An arginine on a loop of the target, a YbbR-like domain-containing protein from a Deltaproteobacteria bacterium, meets both chains of the starting antibody Fv. All structures and binding effects described here come from computation, not experiment.

Target: MEVVVTFEEEQITRQFEQVEVRAKDFKGAYTVSPQSVAIRLSGPKSMVEKLRLTLENVYLNLKGMSAGEHSVALLFNLPPEVKVLEQKPQRFRVRITKPSE

Starting design: VH: EVQLVESGGGLVQPGGSLRLSCAASGFTFNNGSMHWVRQAPGKGLEWVASIYPRIGKTSYADSVKGRFTISADTSKNTAYLQMNSLRAEDTAVYYCARSPEYVGENSGGDDAFAYWGQGTLVTVSS VL: DIQMTQSPSSLSASVGDRVTITCRASQSILDVLAWYQQKPGKAPKLLIYSASSLQSGVPSRFSGSRSGTDFTLTISSLQPEDFATYYCQQYEDLFTFGQGTKVEIK

Here is the predicted structure of the unmutated complex.
Amino acid sequence: MEVVVTFEEEQITRQFEQVEVRAKDFKGAYTVSPQSVAIRLSGPKSMVEKLRLTLENVYLNLKGMSAGEHSVALLFNLPPEVKVLEQKPQRFRVRITKPSE
Amino acid sequence: EVQLVESGGGLVQPGGSLRLSCAASGFTFNNGSMHWVRQAPGKGLEWVASIYPRIGKTSYADSVKGRFTISADTSKNTAYLQMNSLRAEDTAVYYCARSPEYVGENSGGDDAFAYWGQGTLVTVSS
Amino acid sequence: DIQMTQSPSSLSASVGDRVTITCRASQSILDVLAWYQQKPGKAPKLLIYSASSLQSGVPSRFSGSRSGTDFTLTISSLQPEDFATYYCQQYEDLFTFGQGTKVEIK
Repeated sequence: MEVVVTFEEEQITRQFEQVEVRAKDFKGAYTVSPQSVAIRLSGPKSMVEKLRLTLENVYLNLKGMSAGEHSVALLFNLPPEVKVLEQKPQRFRVRITKPSE
Repeated sequence: EVQLVESGGGLVQPGGSLRLSCAASGFTFNNGSMHWVRQAPGKGLEWVASIYPRIGKTSYADSVKGRFTISADTSKNTAYLQMNSLRAEDTAVYYCARSPEYVGENSGGDDAFAYWGQGTLVTVSS
Repeated sequence: DIQMTQSPSSLSASVGDRVTITCRASQSILDVLAWYQQKPGKAPKLLIYSASSLQSGVPSRFSGSRSGTDFTLTISSLQPEDFATYYCQQYEDLFTFGQGTKVEIK
């Protein structure tokens, strides 16, 4: 008979109302609309309580896109224990005026 | 080859609960999104819920929000739909659907539903 | 809340006919629209994504186009296997299907 004991940290939820939306590692010229996103996250208190969402965590990938207008999805880089409960809006209108090399 | 197999449908009384499963194979489970779509008898398609297993993002149609919960078990390549407080209008064939595999690193945006299961019938009736 | 208005609800056509089905979005969705085919008792099948891109394995007689918020699915020469119900779907903001267009044999 095997007994497995697991310990889990308290889970908390945080709302981020106006997270700036920018392209990561893009050397071209562009505009984005809207310029921010509302996000609700949950996860272990130690990871979420003081979390700041920066360009390393929430971004757009415009690599390889031509000049013109695009509907672009938001990308996340978060620890696997952190879940995205809500995101508003889902996609962003990006106008690329100078593509990246 | 990509395969999606739903299970867990059946007959349930109003106010009851049911859990649907969608077993997936033929792709890297976290490298795409999973969706539930339902179709009432003689009616059109209605999106129900979505999950993005890589980031745990979930979203729900207003008609099911607060009653249904979508989840995934990556180790079993399976998505689930927990349906609580069922109503007669929830009667439908429930399809599991999936996006194409992501191209490139961290490309986790919404996409069209490229793969579909065969559906499982849920009947909510006294 | 993006709504998709699909027309017609049904149509009758003969083998060889050119068939056109339309969807209108309640707001701009750029080209973020898909078309699906569903035969009775079967799951839907993706035909077109990104408004005009043909899914792998779909015959070239199917095509999609966009003009502003109006989207069109065209079958250039209807075949016996094309009698089915067709749905559009926006995926710009969550997901919304049109109500469907049933294509019947005349």

The prefixes H: and L: mark the binder's heavy and light chains, and unprefixed residues are the target's. Numbering is sequential along each chain.

## Variant 1

L:D93S changes a CDR-L3 aspartate that only grazes Gln90. The predicted binding verdict is strongly unfavorable, and the starting sequence remains the working design. No reliable pose emerges, and so faint a contact does not explain the loss.

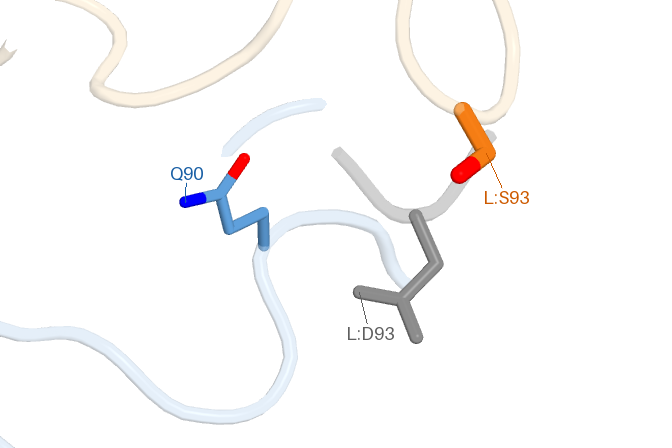
L:D93S beside Gln90, with the old side chain gray, the new one orange and target residues blue. The close-ups each come from a single predicted structure, whose polar contacts are dashed; some don't hold up in repeat predictions, and the text doesn't count them.

## Variant 2

H:K57H/L:L30S changes a CDR-H2 lysine that rests on Val84 and hydrogen-bonds to Gln87 and Gln90, and a CDR-L1 leucine lying against Glu69, His70, Ser71 and Arg93. This binder is predicted to stick far worse than the working design. Its placement is uncertain. Histidine lacks lysine's reach and serine lacks leucine's bulk, so either could be responsible.

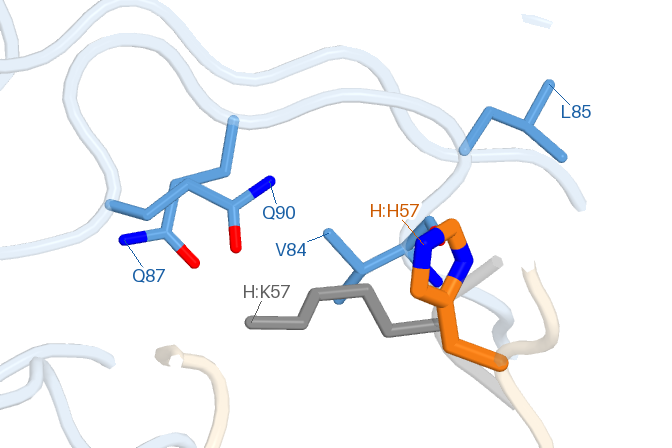
H:K57H with Val84, Leu85, Gln87 and Gln90.

## Variant 3

H:N106Y/H:G109F changes CDR-H3 residues that brush Leu75 and Ala73, respectively. Once these changes are made, the modelled interaction is severely undermined. No dependable pose results; the added rings may crowd the interface or reshape the loop.

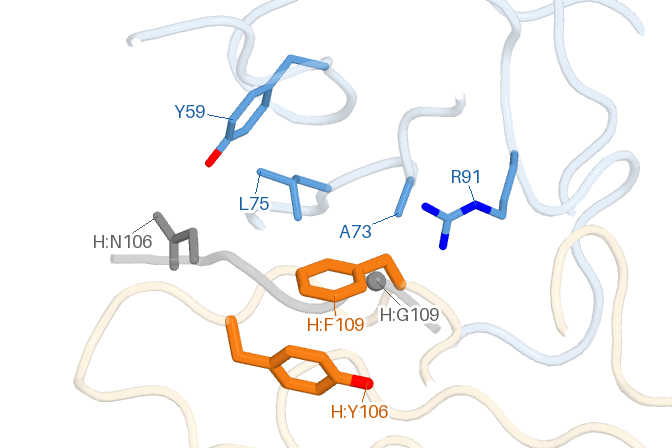
H:N106Y/H:G109F laid onto the earlier design's pose, with Tyr59, Ala73, Leu75 and Arg91.

## Variant 4

Consider L:D93Q, at the aspartate skimming Gln90. Relative to the working design, predicted affinity is greatly lowered. The complex is poorly defined, so a longer neutral side chain serves no better than serine.

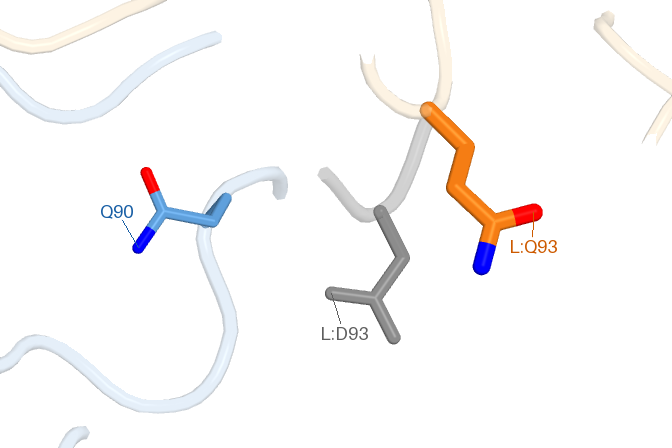
L:D93Q beside Gln90.

## Variant 5

L:S28F replaces a CDR-L1 serine that hydrogen-bonds to Arg93 through both backbone and side chain. The model suggests that it leaves affinity lower than before. The pose is unreliable, but a bulky ring without a hydroxyl plausibly suits this polar spot poorly.

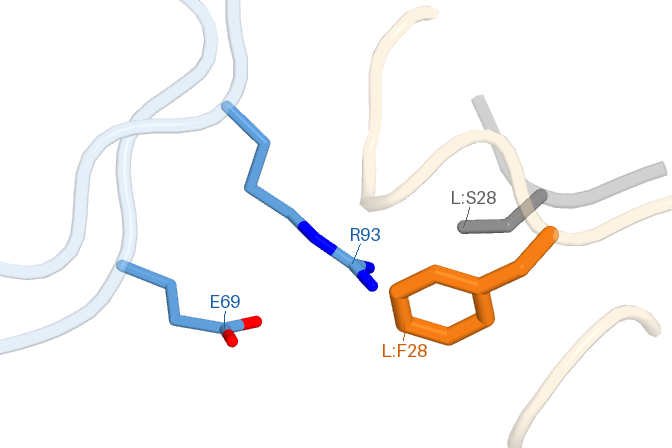
L:S28F with Glu69 and Arg93.

## Variant 6

L:L30T alters only the leucine covering Glu69, His70, Ser71 and Arg93. It makes predicted binding much weaker. No trustworthy pose is found. Threonine, like serine, is probably too short and polar to cover this stretch of strands.

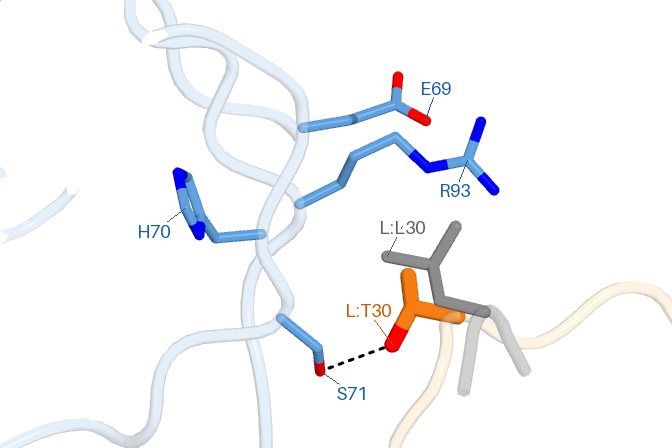
L:L30T with Glu69, His70, Ser71 and Arg93.

## Variant 7

H:G56S/L:S28N changes a CDR-H2 glycine in faint contact with Lys83 and Val84, and the serine bonded to Arg93. The computed verdict on binding is unfavorable. The binder cannot be placed with confidence, and the two effects cannot be separated.

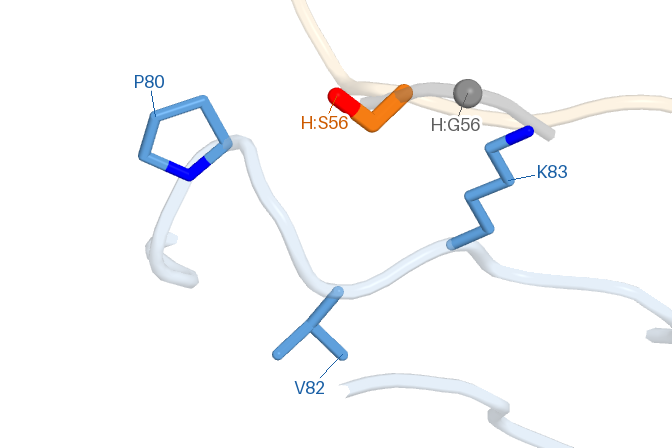
H:G56S with Pro80, Val82 and Lys83.

## Variant 8

L:V32L lengthens a CDR-L1 valine that sits against Arg91. The resulting binder is expected to stick far worse than the working design. It has no well-defined pose; leucine may not fit the space beside the arginine.

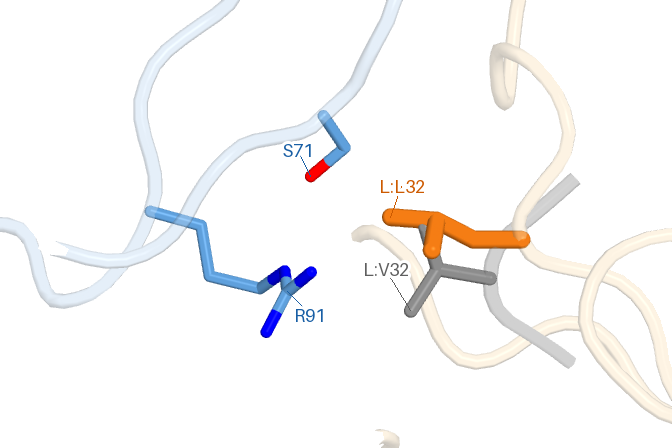
L:V32L with Ser71 and Arg91.

## Variant 9

H:G56N/L:E92D changes the glycine near Lys83 and Val84, and a CDR-L3 glutamate that hydrogen-bonds to Ser71, leans on Arg91 and forms salt bridges with Arg91 and Arg93. With both changes made, the predicted interaction is strengthened, and this becomes the working design.

H:Asn56 hydrogen-bonds to the Pro80 backbone, lies against Lys83 and pairs backbone to backbone with Val84, a bond that H:Ile55 gives up. L:Asp92 keeps the hydrogen bond and salt bridges without the packing, while L:Ser28 loses its side-chain bond to Arg93. The asparagine's new anchorage is a plausible source of the gain, but neither change is tested alone.

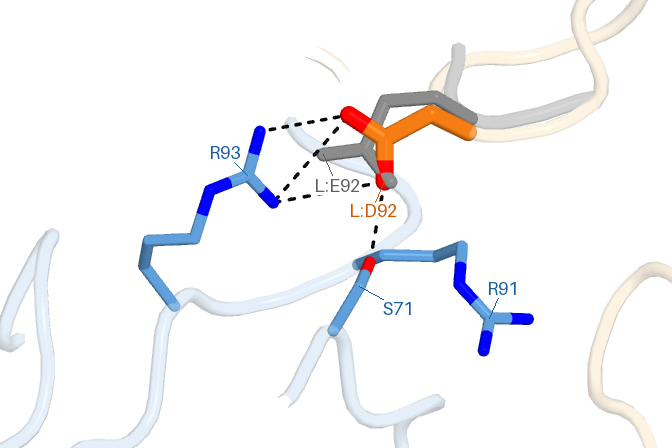
L:E92D with Ser71, Arg91 and Arg93.

## Variant 10

Consider L:D93G, which removes the side chain grazing Gln90. Modelled affinity is lowered relative to the working design. Glycine still skims Gln90 and L:Val32 gains packing against Arg91, so the contacts do not account for the decline.

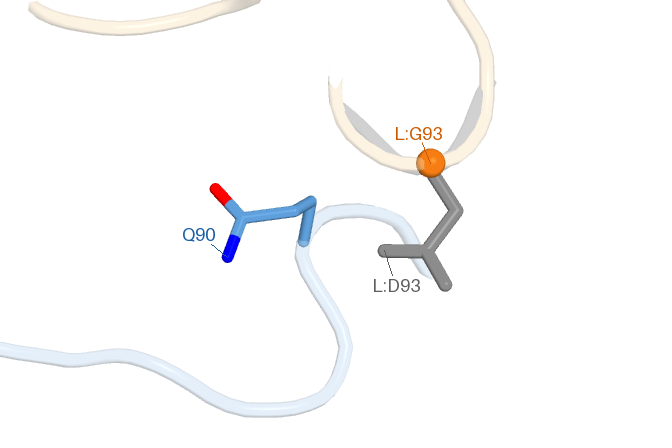
L:D93G beside Gln90.

## Variant 11

L:D93R reverses the charge of the same lightly touching aspartate. The model suggests that it leaves affinity far lower than before. No credible pose emerges. Repulsion from Arg91 and Arg93 is conceivable, but neutral replacements also fare badly, so the position may instead matter for loop shape.

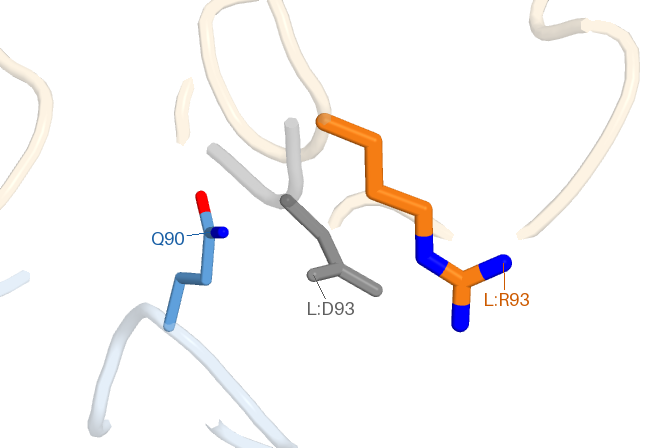
L:D93R beside Gln90.

## Variant 12

H:I55Y replaces a CDR-H2 isoleucine resting on Phe76. It makes predicted binding stronger and is carried forward. Tyrosine contacts the same residue, and its broad ring probably covers this hydrophobic loop surface more fully.

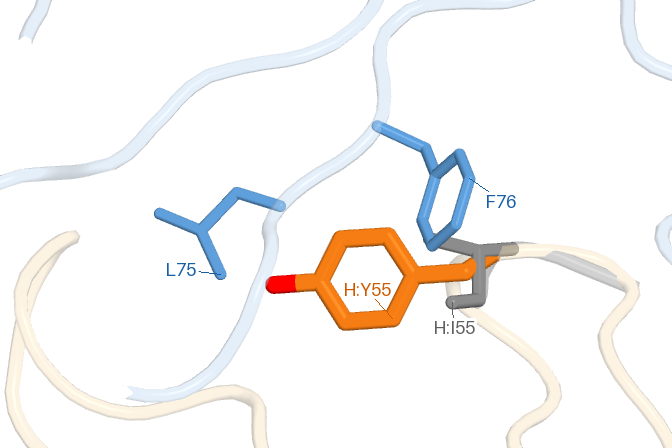
H:I55Y with Leu75 and Phe76.

## Variant 13

H:N56D changes the asparagine that now hydrogen-bonds to the backbones of Pro80 and Val82, besides contacting Lys83 and Val84. The predicted verdict is unfavorable. Aspartate keeps the latter contacts and adds a salt bridge with Lys83, but loses the bonds to Pro80 and Val82; H:Lys57 also releases Gln90. A carboxylate cannot donate hydrogen bonds to backbone carbonyls, and the salt bridge apparently fails to compensate.

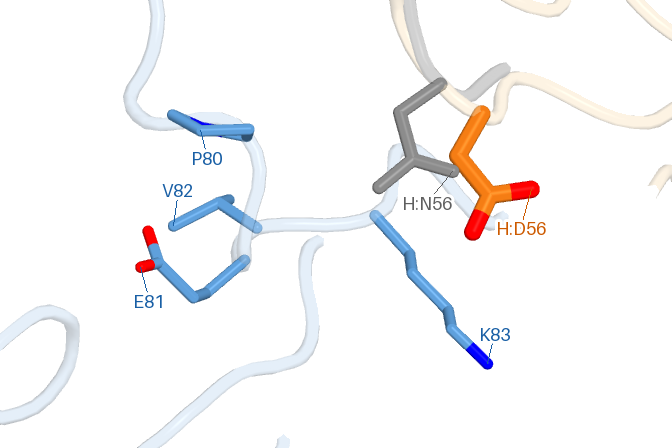
H:N56D with Pro80, Glu81, Val82 and Lys83.

## Variant 14

L:D93G again removes the aspartate side chain skirting Gln90, now with H:Tyr55 present. This binder is predicted to stick about as well as the working design, which is retained. The faint contact persists, and H:Lys57 loses its bond to Gln90. Glycine's effect seems to depend on the background, for reasons the contacts do not reveal.

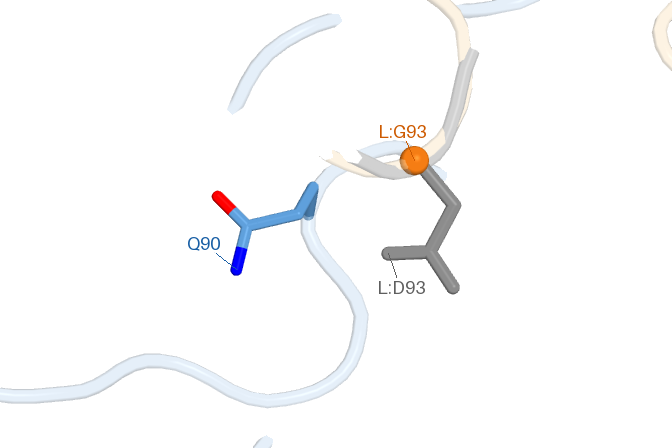
L:D93G beside Gln90.

## Variant 15

H:D110H changes a CDR-H3 aspartate whose backbone hydrogen-bonds to Arg91. Once it is made, the computed interaction is roughly preserved, and the working design stands. Histidine makes no lasting target contact, and the bonds from H:Asn56 to Val82 and H:Lys57 to Gln90 disappear. These contacts seem dispensable here.

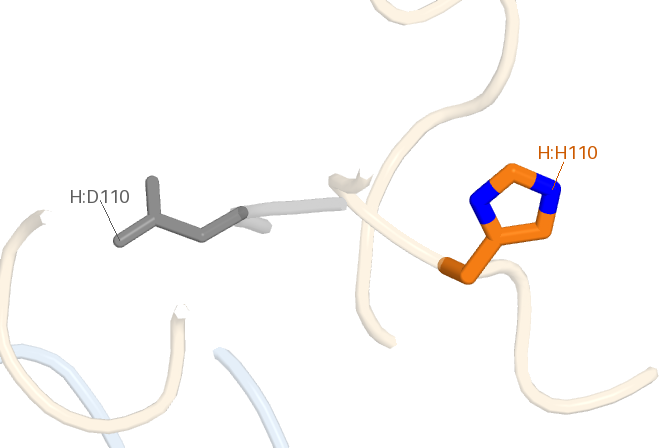
H:D110H, with the old binder laid onto the new pose and no target residue close enough to draw.

## Variant 16

Consider H:N106G, at a CDR-H3 asparagine now hydrogen-bonded to Asn61 and the Lys63 backbone. Predicted affinity is raised, and the change is kept. Glycine only brushes Asn61 and Leu75, but neighboring H:Glu105 gains a hydrogen bond to Tyr59 and settles against Leu75. A smaller, more flexible residue probably lets the loop seat its neighbor better.

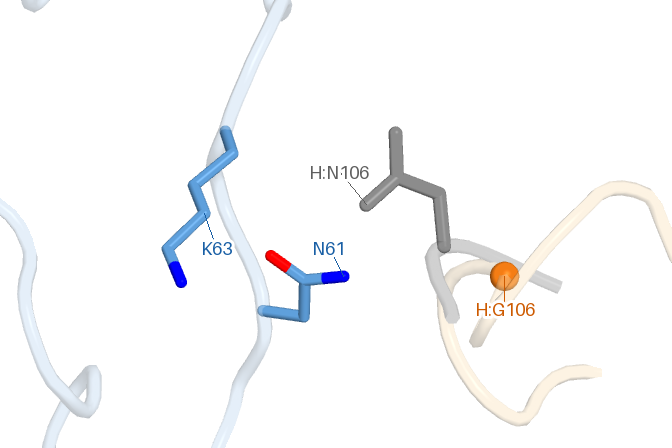
H:N106G with Asn61 and Lys63.

## The resulting design

The best design carries H:I55Y/H:G56N/H:N106G/L:E92D. It is predicted to bind far better than the start, with a confidently modelled interface.

Final design: VH: EVQLVESGGGLVQPGGSLRLSCAASGFTFNNGSMHWVRQAPGKGLEWVASIYPRYNKTSYADSVKGRFTISADTSKNTAYLQMNSLRAEDTAVYYCARSPEYVGEGSGGDDAFAYWGQGTLVTVSS VL: DIQMTQSPSSLSASVGDRVTITCRASQSILDVLAWYQQKPGKAPKLLIYSASSLQSGVPSRFSGSRSGTDFTLTISSLQPEDFATYYCQQYDDLFTFGQGTKVEIK

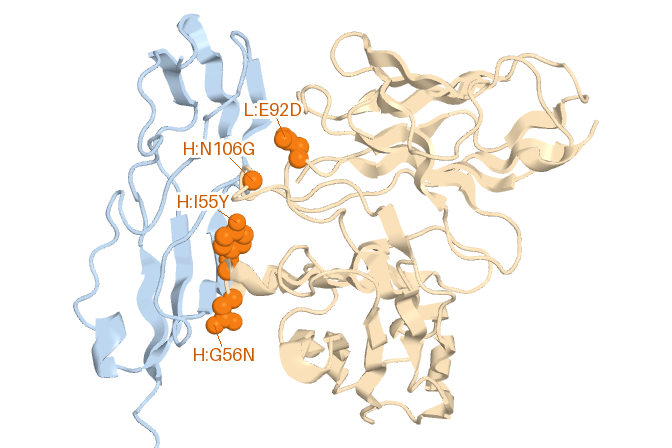
The final complex, with the target pale blue, the binder pale orange and side chains that differ from the start as orange spheres.

## What the target favors

On the heavy chain, the predictions favor an aromatic ring at H:55 over Leu75 and Phe76, and a neutral amide at H:56 donating hydrogen bonds to the Pro80 and Val82 backbones. H:Asn56 and H:Thr58 pair with the Val84 backbone, H:Lys57 reaches Gln87 and Gln90, and framework H:Lys65 forms a salt bridge with Glu86. Glycine is favored at H:106, apparently letting H:Glu105 engage Tyr59 and Leu75.

On the light chain, they favor leucine at L:30 across Glu69, His70, Ser71 and Arg93, a compact valine at L:32 against Arg91, and serine at L:28. An acidic residue at L:92 engages Ser71 and Arg93, while L:Leu94 rests on Gln90. Aspartate is best retained at L:93 despite its scant contact, with glycine tolerated in only one background.

The predictions disfavor aspartate at H:56, paired aromatics at H:106 and H:109, phenylalanine at L:28, small polar residues at L:30, leucine at L:32, and serine, glutamine or arginine at L:93.